Arginine is the signature residue of this site, appearing again and again among its strands and loops, with tyrosines and aspartates nearby. The target is a 2'-5' RNA ligase family protein from Sphingobium phenoxybenzoativorans, possibly just one domain of it, and our binder is a helical miniprotein of 73 residues.

Target: MMRGSHSHRFFFAFKPDPVTARRTDIFAEGIARGVRRIRPEHLHMTLAITHDYPDYPHALVERLLAAGDSIRADPLTVTFDRLVEGYRSVSLRPSHRDPALMVLQRDIVATAAAHGALLREDYSFDPHQTLCYRDGPVHQRRCPPIAWAVTELALVHSIYGRTHHATLRSWALMGAPQGAFAF

Starting binder: MPEPISDDDLEAFYEYLHDYFERGWGTPQDLSDFFAPYLSEDDRARFLAALEAGYSFSEISALFEAMLRRAAQ

In silico complex, binder last:
């Protein structure tokens, strides 16, 4: 039996502000000549990602939203200063792993698990943003840094078989545990 | 009748094709099923066969885009 023509995927992500997204696209234009680039509004860093579902998984989505509601973290800066040309993609990556970023990523995975929200177990988090997809030689070099001021975490819905990067919810990264803001 | 593909849908094609080759996510049948609406019946079969035959990322990409141009005529 053939599967349906659509599949649902969800991921937690950081997204750049519009000015930074345009700056990134200008840089990418010089790199990705003759290939399609990721549009500025679709630039992102994936932190955690689900399996693909043939039907909209309502219960999973509610659990992912609840997990996002409980995430607490300080704003952070991600600085992309490496250009990585891989076998099938070109990406920007930080030259070192920021401990705060790695802690937040682990917290997202742990919080999702605590809410019963199933994520892909075979996703290995390596901070990056994709500029384009293409088959090509492997090469990497340092590049002029592009910094993201990360102030929000997003839950994004993507429909496999078409790009539908719809932000379902965003959460401000405000720091301090809830007790500091008690009402 | 094949559906026209948007730029967003084409970006999704490359994203999911990348995950297929780099991460091992999905099967040839999964990709064929998910992108079937943009292809004629004959081209759906050829697309699946190319994936099963182990065509490279660039070969699959070129094949799919040629099929899209044919479907748009």
């Amino acid at each position: 039996m053939m599967r349906g023509s659509h599949s649902h995927r969800f991921f937690f992500a950081f997204k750049p502000d519009p000015v930074t997204a345009r700056r990134t696209d200008i840089f990418a234009e010089g790199i990705a000549r003759g290939v399609r680039r990721i549009r500025p509004e679709h630039l992102h860093m994936t932190l955690a990602i689900t399996h693909d579902y043939p039907d909209y998984p309502h219960a999973l989505v509610e659990r992912l939203l609840a997990a996002g509601d409980s995430i607490r973290a300080d704003p952070l800066t991600v600085t992309f200063d490496r250009l990585v040309e891989g076998y099938r993609s070109v990406s920007l990556r930080p030259s070192h792993r920021d401990p705060a970023l790695m802690v937040l990523q682990r917290d997202i995975v742990a919080t999702a698990a605590a809410h019963g929200a199933l994520l892909r177990e075979d996703y290995s988090f390596d901070p990056h943003q994709t500029l384009c997809y293409r088959d090509g030689p492997v090469h990497q070099r340092r590049c002029p840094p592009i910094a993201w001021a990360v102030t929000e975490l997003a839950l994004v819905h993507s429909i496999y078989g078409r790009t539908h990067h719809a932000t379902l919810r965003s959460w401000a990264l405000m720091g301090a545990p809830q007790g500091a803001f008690a009402f | 009748m094949p559906e026209p593909i948007s730029d967003d849908d084409l970006e999704a094609f490359y994203e999911y094709l990348h995950d297929y080759f780099e991460r091992g996510w999905g099967t040839p049948q999964d990709l064929s099923d998910f992108f079937a609406p943009y292809l004629s019946e004959d081209d759906r079969a050829r697309f699946l066969a190319a994936l099963e035959a182990g065509y490279s990322f660039s070969e699959i990409s070129a094949l799919f885009e040629a099929m899209l141009r044919r479907a748009a005529q």

Every structure and outcome here is a model's prediction, plausible but untested. Each design makes one mutation in the best binder so far, the incumbent.

## Phe57Ala

Is Phe57Ala predicted to improve on our starting binder? No, it is a large step backward. In the binder's fourth helix, Phe57 lies against the target's Arg88, Arg134 and Asp135. Alanine reaches only Arg88, and the binder's distant Glu11 also loses contacts. The broad ring probably braces this end of the interface.

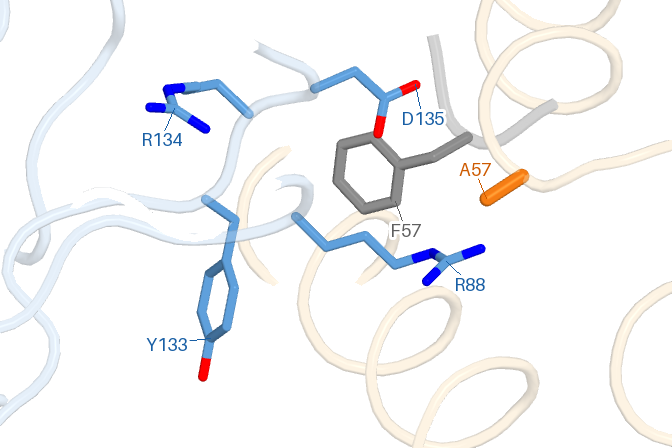
Phe57Ala beside the target's Arg88, Arg134 and Asp135, with the old side chain gray, the new one orange and target residues blue. These views use one predicted model apiece and draw its polar contacts as dashes; a bond that most other predictions lack is treated as absent in the text.

## Asp9Glu

After Asp9Glu, is the binder expected to attach better? No, about as before. Either acid at this first-helix position rests against the target's Arg162, so the extra length seems to matter little.

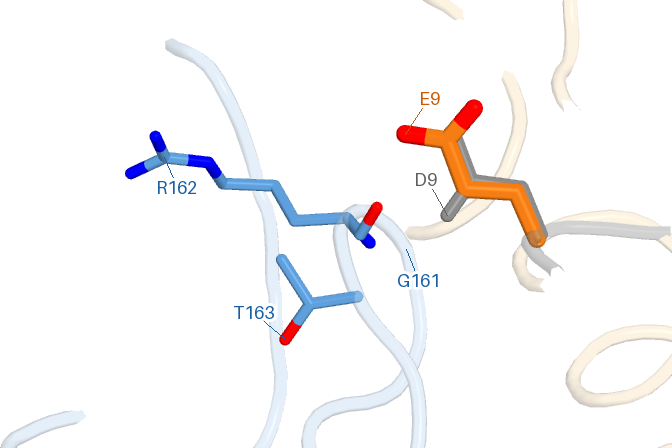
Asp9Glu near the target's Gly161, Arg162 and Thr163.

## Phe57Glu

What does Phe57Glu do to the predicted strength of the complex? It weakens it greatly. The model finds no reliable placement for the binder. An acid might seem suited to the target's Arg88 and Arg134, but Asp135 is there too. Together with the alanine result, this suggests a need for the ring's flat surface.

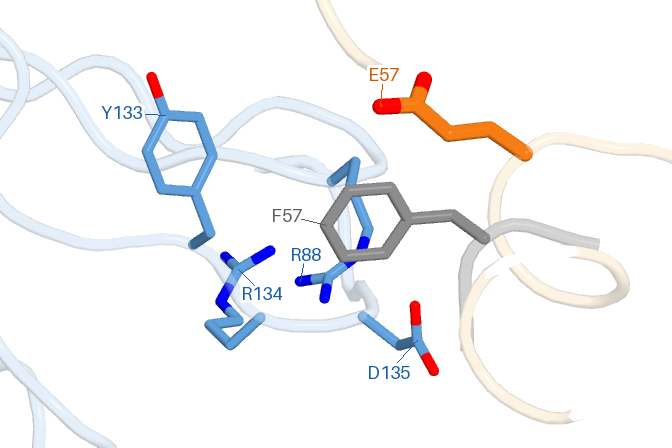
Phe57Glu with the target's Arg88, Arg134 and Asp135.

## Tyr16Glu

Does Tyr16Glu make the modelled binder stick better? No, binding worsens. The first-helix tyrosine touches the target's Arg9 and Tyr160. Glutamate keeps the Tyr160 contact and forms a salt bridge with Arg9, while the binder's Tyr38 loses its hydrogen bond to the target's Gly161 backbone. The new charge pair apparently cannot repay these losses of ring and bond.

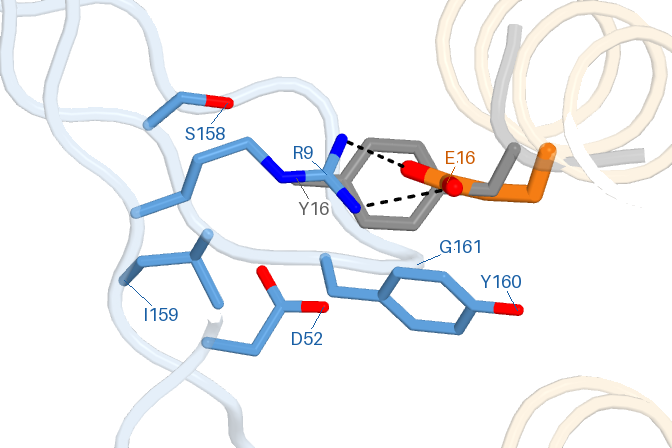
Tyr16Glu near the target's Arg9 and Tyr160.

## Glu11Lys

Would you expect Glu11Lys to beat the incumbent? No, the prediction is far worse. From the first helix, Glu11 touches the target's Ile38 and hydrogen-bonds to His42 and the Arg39 backbone. With lysine, no dependable pose emerges. It cannot accept hydrogen bonds, and its positive charge is probably unwelcome among arginines.

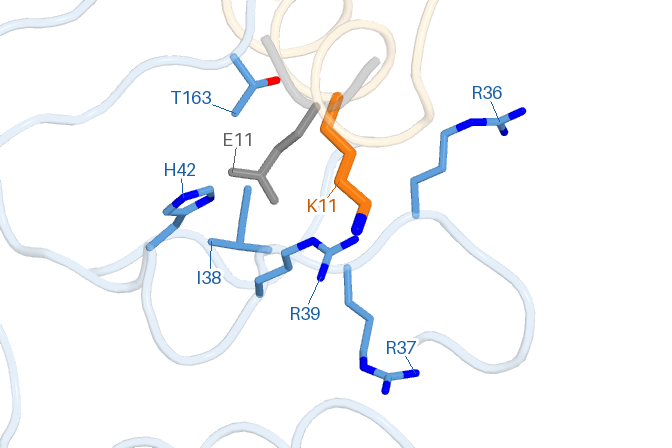
Glu11Lys beside the target's Ile38, Arg39 and His42.

## Glu15Asp

With Glu15Asp, is attachment predicted to tighten? No, it loosens. The first helix's Glu15 rests on the target's Tyr133. Aspartate keeps that contact and even adds a hydrogen bond, so the contacts do not explain the decline. Aspartate's poorer fit to helices may contribute.

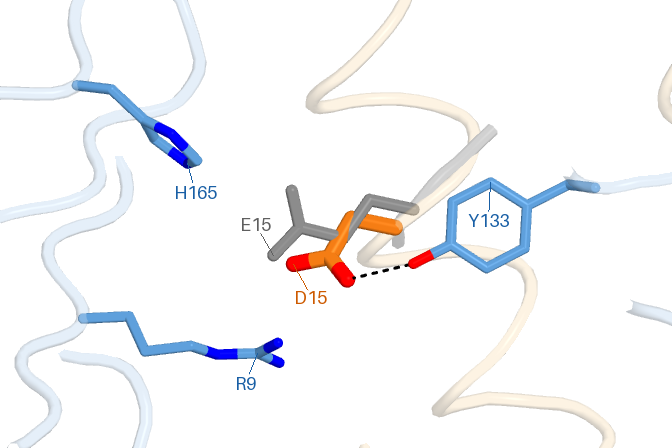
Glu15Asp with the target's Arg9 and Tyr133.

## Glu11Met

How does Glu11Met affect the complex's computed strength? It weakens it. Methionine spreads over the target's Arg36, Arg37, Ile38 and Tyr133, but gives up the hydrogen bonds to His42 and Arg39. As with lysine, the likely lesson is that this spot favors a good hydrogen-bond acceptor.

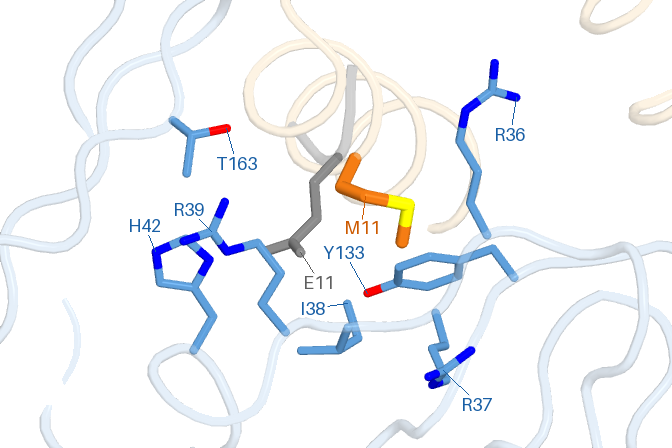
Glu11Met among the target's Arg36, Arg37, Ile38, Arg39, His42 and Tyr133.

## Trp25Phe

Does Trp25Phe help the binder stick? No, predicted binding falls sharply. From the loop after the first helix, Trp25 nestles among the target's Arg9, Ile49, Arg120, Asp122 and Tyr123, hydrogen-bonding to Asp122. Phenylalanine retains only Arg120. It is smaller and lacks the indole NH, and both differences may count.

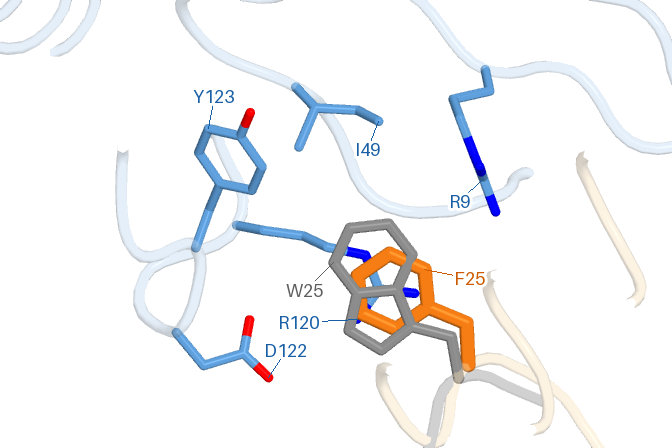
Trp25Phe with the target's Arg9, Ile49, Arg120, Asp122 and Tyr123.

## Trp25Ile

Is Trp25Ile a predicted improvement on the incumbent? No, it is a major setback. The model cannot settle on a bound arrangement. Like phenylalanine, isoleucine is hydrophobic but lacks tryptophan's span and its donor for the target's Asp122, so greasiness alone seems insufficient.

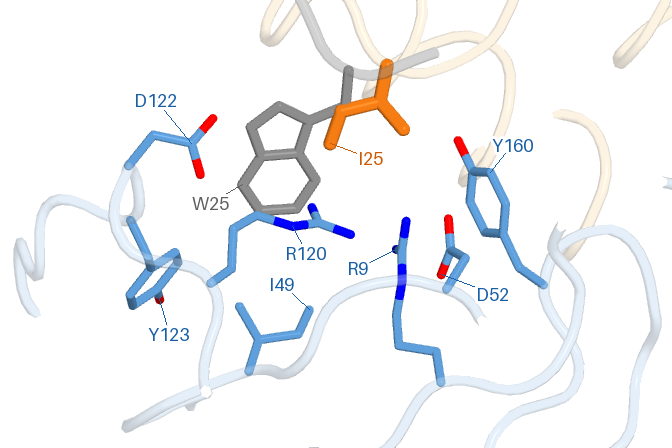
Trp25Ile near the target's Arg9, Ile49, Asp122 and Tyr123.

## Arg23Glu

After Arg23Glu, should the binder hold on better? No, it is predicted to hold far less well. Late in the first helix, Arg23 leans on the target's Tyr123, while the glutamate variant yields no trustworthy pose. Arginine can pair favorably with an aromatic face, and an acid might crowd the binder's own Asp19 and Glu22.

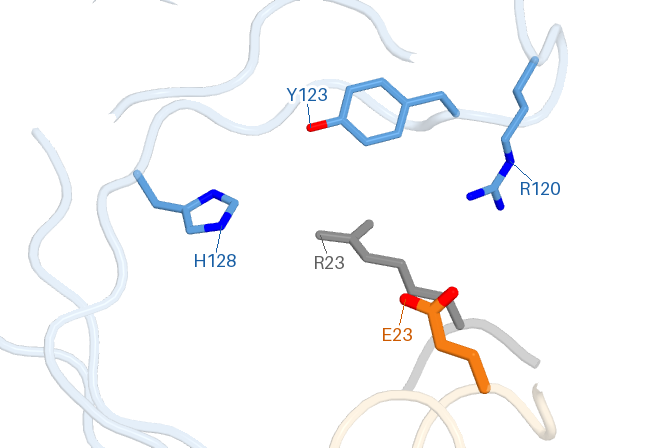
Arg23Glu near the target's Arg120, Tyr123 and His128.

## Ser58Lys

What does Ser58Lys do to the modelled complex? It strengthens it. In the fourth helix, serine touches and hydrogen-bonds to the target's Asp135. Lysine keeps the contact without the bond, so the gain may come from general attraction between opposite charges, although no salt bridge appears. This design becomes the incumbent.

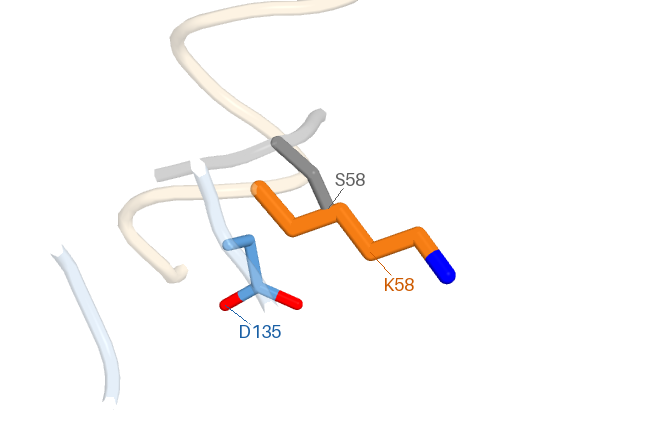
Ser58Lys beside the target's Asp135.

## Phe35Ala

With Lys58 carried forward, does Phe35Ala improve predicted binding? No, it stays roughly level. The second-helix ring rests on the target's Tyr160, whereas alanine hydrogen-bonds to that residue through its backbone. The binder's Tyr16 also picks up contact with the target's Arg9. These changes may offset one another, and Phe35 stays.

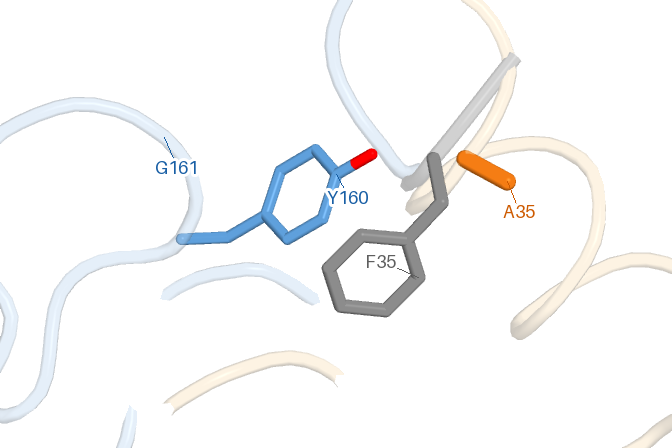
Phe35Ala near the target's Tyr160 and Gly161.

## Phe34Leu

Is Phe34Leu predicted to outdo the incumbent? Yes, it is an improvement. Both side chains reach from the second helix to the target's Ser7 and Tyr160, but now the binder's Phe35 also meets the target's Gly161. Perhaps the smaller leucine lets the helix settle better. Leu34 joins Lys58 in the incumbent.

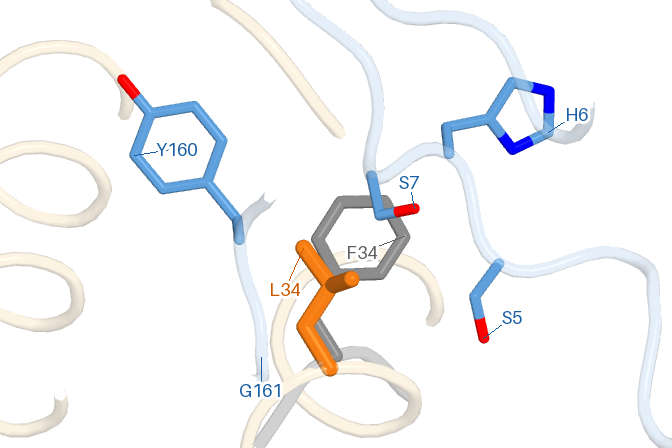
Phe34Leu with the target's Ser7, Tyr160 and Gly161.

## Tyr14Arg

After Tyr14Arg, does the modelled binder attach better? No, much less well. Both residues touch the target's Tyr133 from the first helix, but the binder's Asp8, Leu10 and Glu11 lose their packing against the target's Arg39, Arg36 and His42, respectively. Positive charge near those arginines may unsettle the start of the helix.

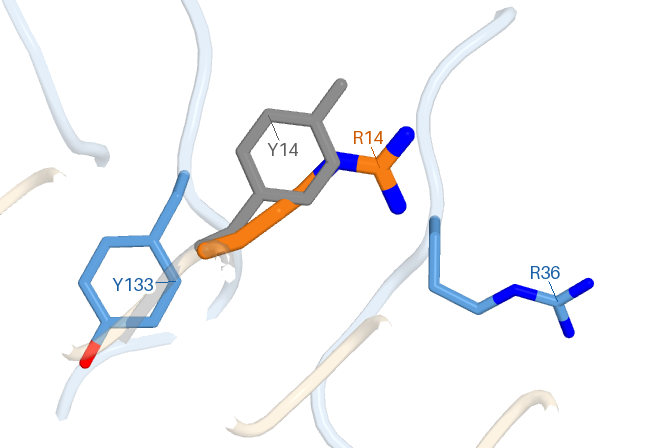
Tyr14Arg with the target's Arg36 and Tyr133.

## Glu15Gln

What does Glu15Gln do to the predicted strength of binding? It lowers it. In this incumbent, Glu15 touches the target's Tyr133 and Tyr160 and hydrogen-bonds to the latter. Glutamine keeps only Tyr133, and the binder's His18 loses its hydrogen bond to the target's Ser89. Recalling aspartate, we can infer that both length and charge matter.

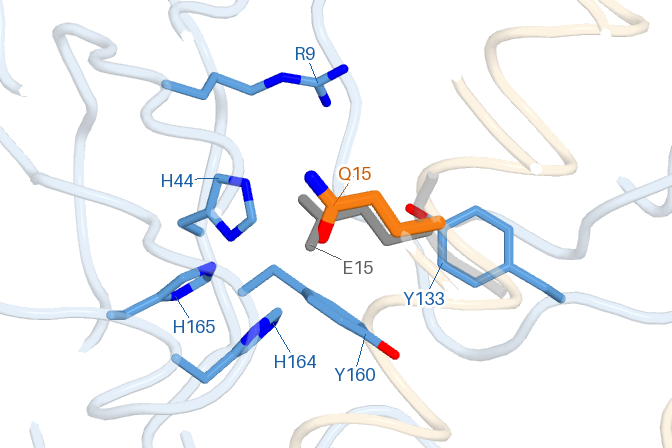
Glu15Gln near the target's Tyr133 and Tyr160.

## What the target wants

The best design combines Ser58Lys and Phe34Leu. It is predicted to bind far better than the starting binder, with a confidently modelled interface.

Final binder: MPEPISDDDLEAFYEYLHDYFERGWGTPQDLSDLFAPYLSEDDRARFLAALEAGYSFKEISALFEAMLRRAAQ

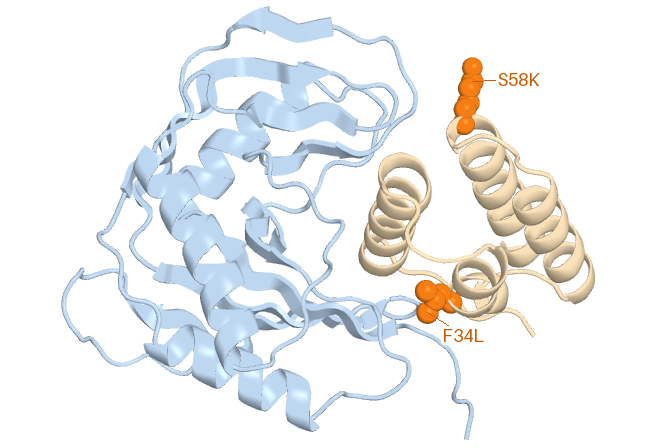
The final complex, with the target pale blue, the binder pale orange and the side chains that differ from the start as orange spheres.

The predictions favor aromatic side chains at four binder positions: Trp25 in the target's pocket around Asp122, Phe57 against Arg88 and Arg134, Tyr14 against Tyr133, and Tyr16 against Tyr160. They favor glutamate at binder position 11, bonding to the target's His42 and Arg39 backbone, and at 15, reaching both target tyrosines. The binder's Asp8, Asp19 and Glu22 form modelled salt bridges with target arginines, though none was varied.

Positive charge is favored locally, at binder position 58 beside the target's Asp135 and at 23 beside Tyr123. Leucine suits binder position 34, while 9 tolerates glutamate and 35 alanine. The predictions argue against shrinking the rings at 25 and 57, putting positive charge at 11 or 14, and placing acids at 16, 23 or 57 simply because the target is rich in arginine.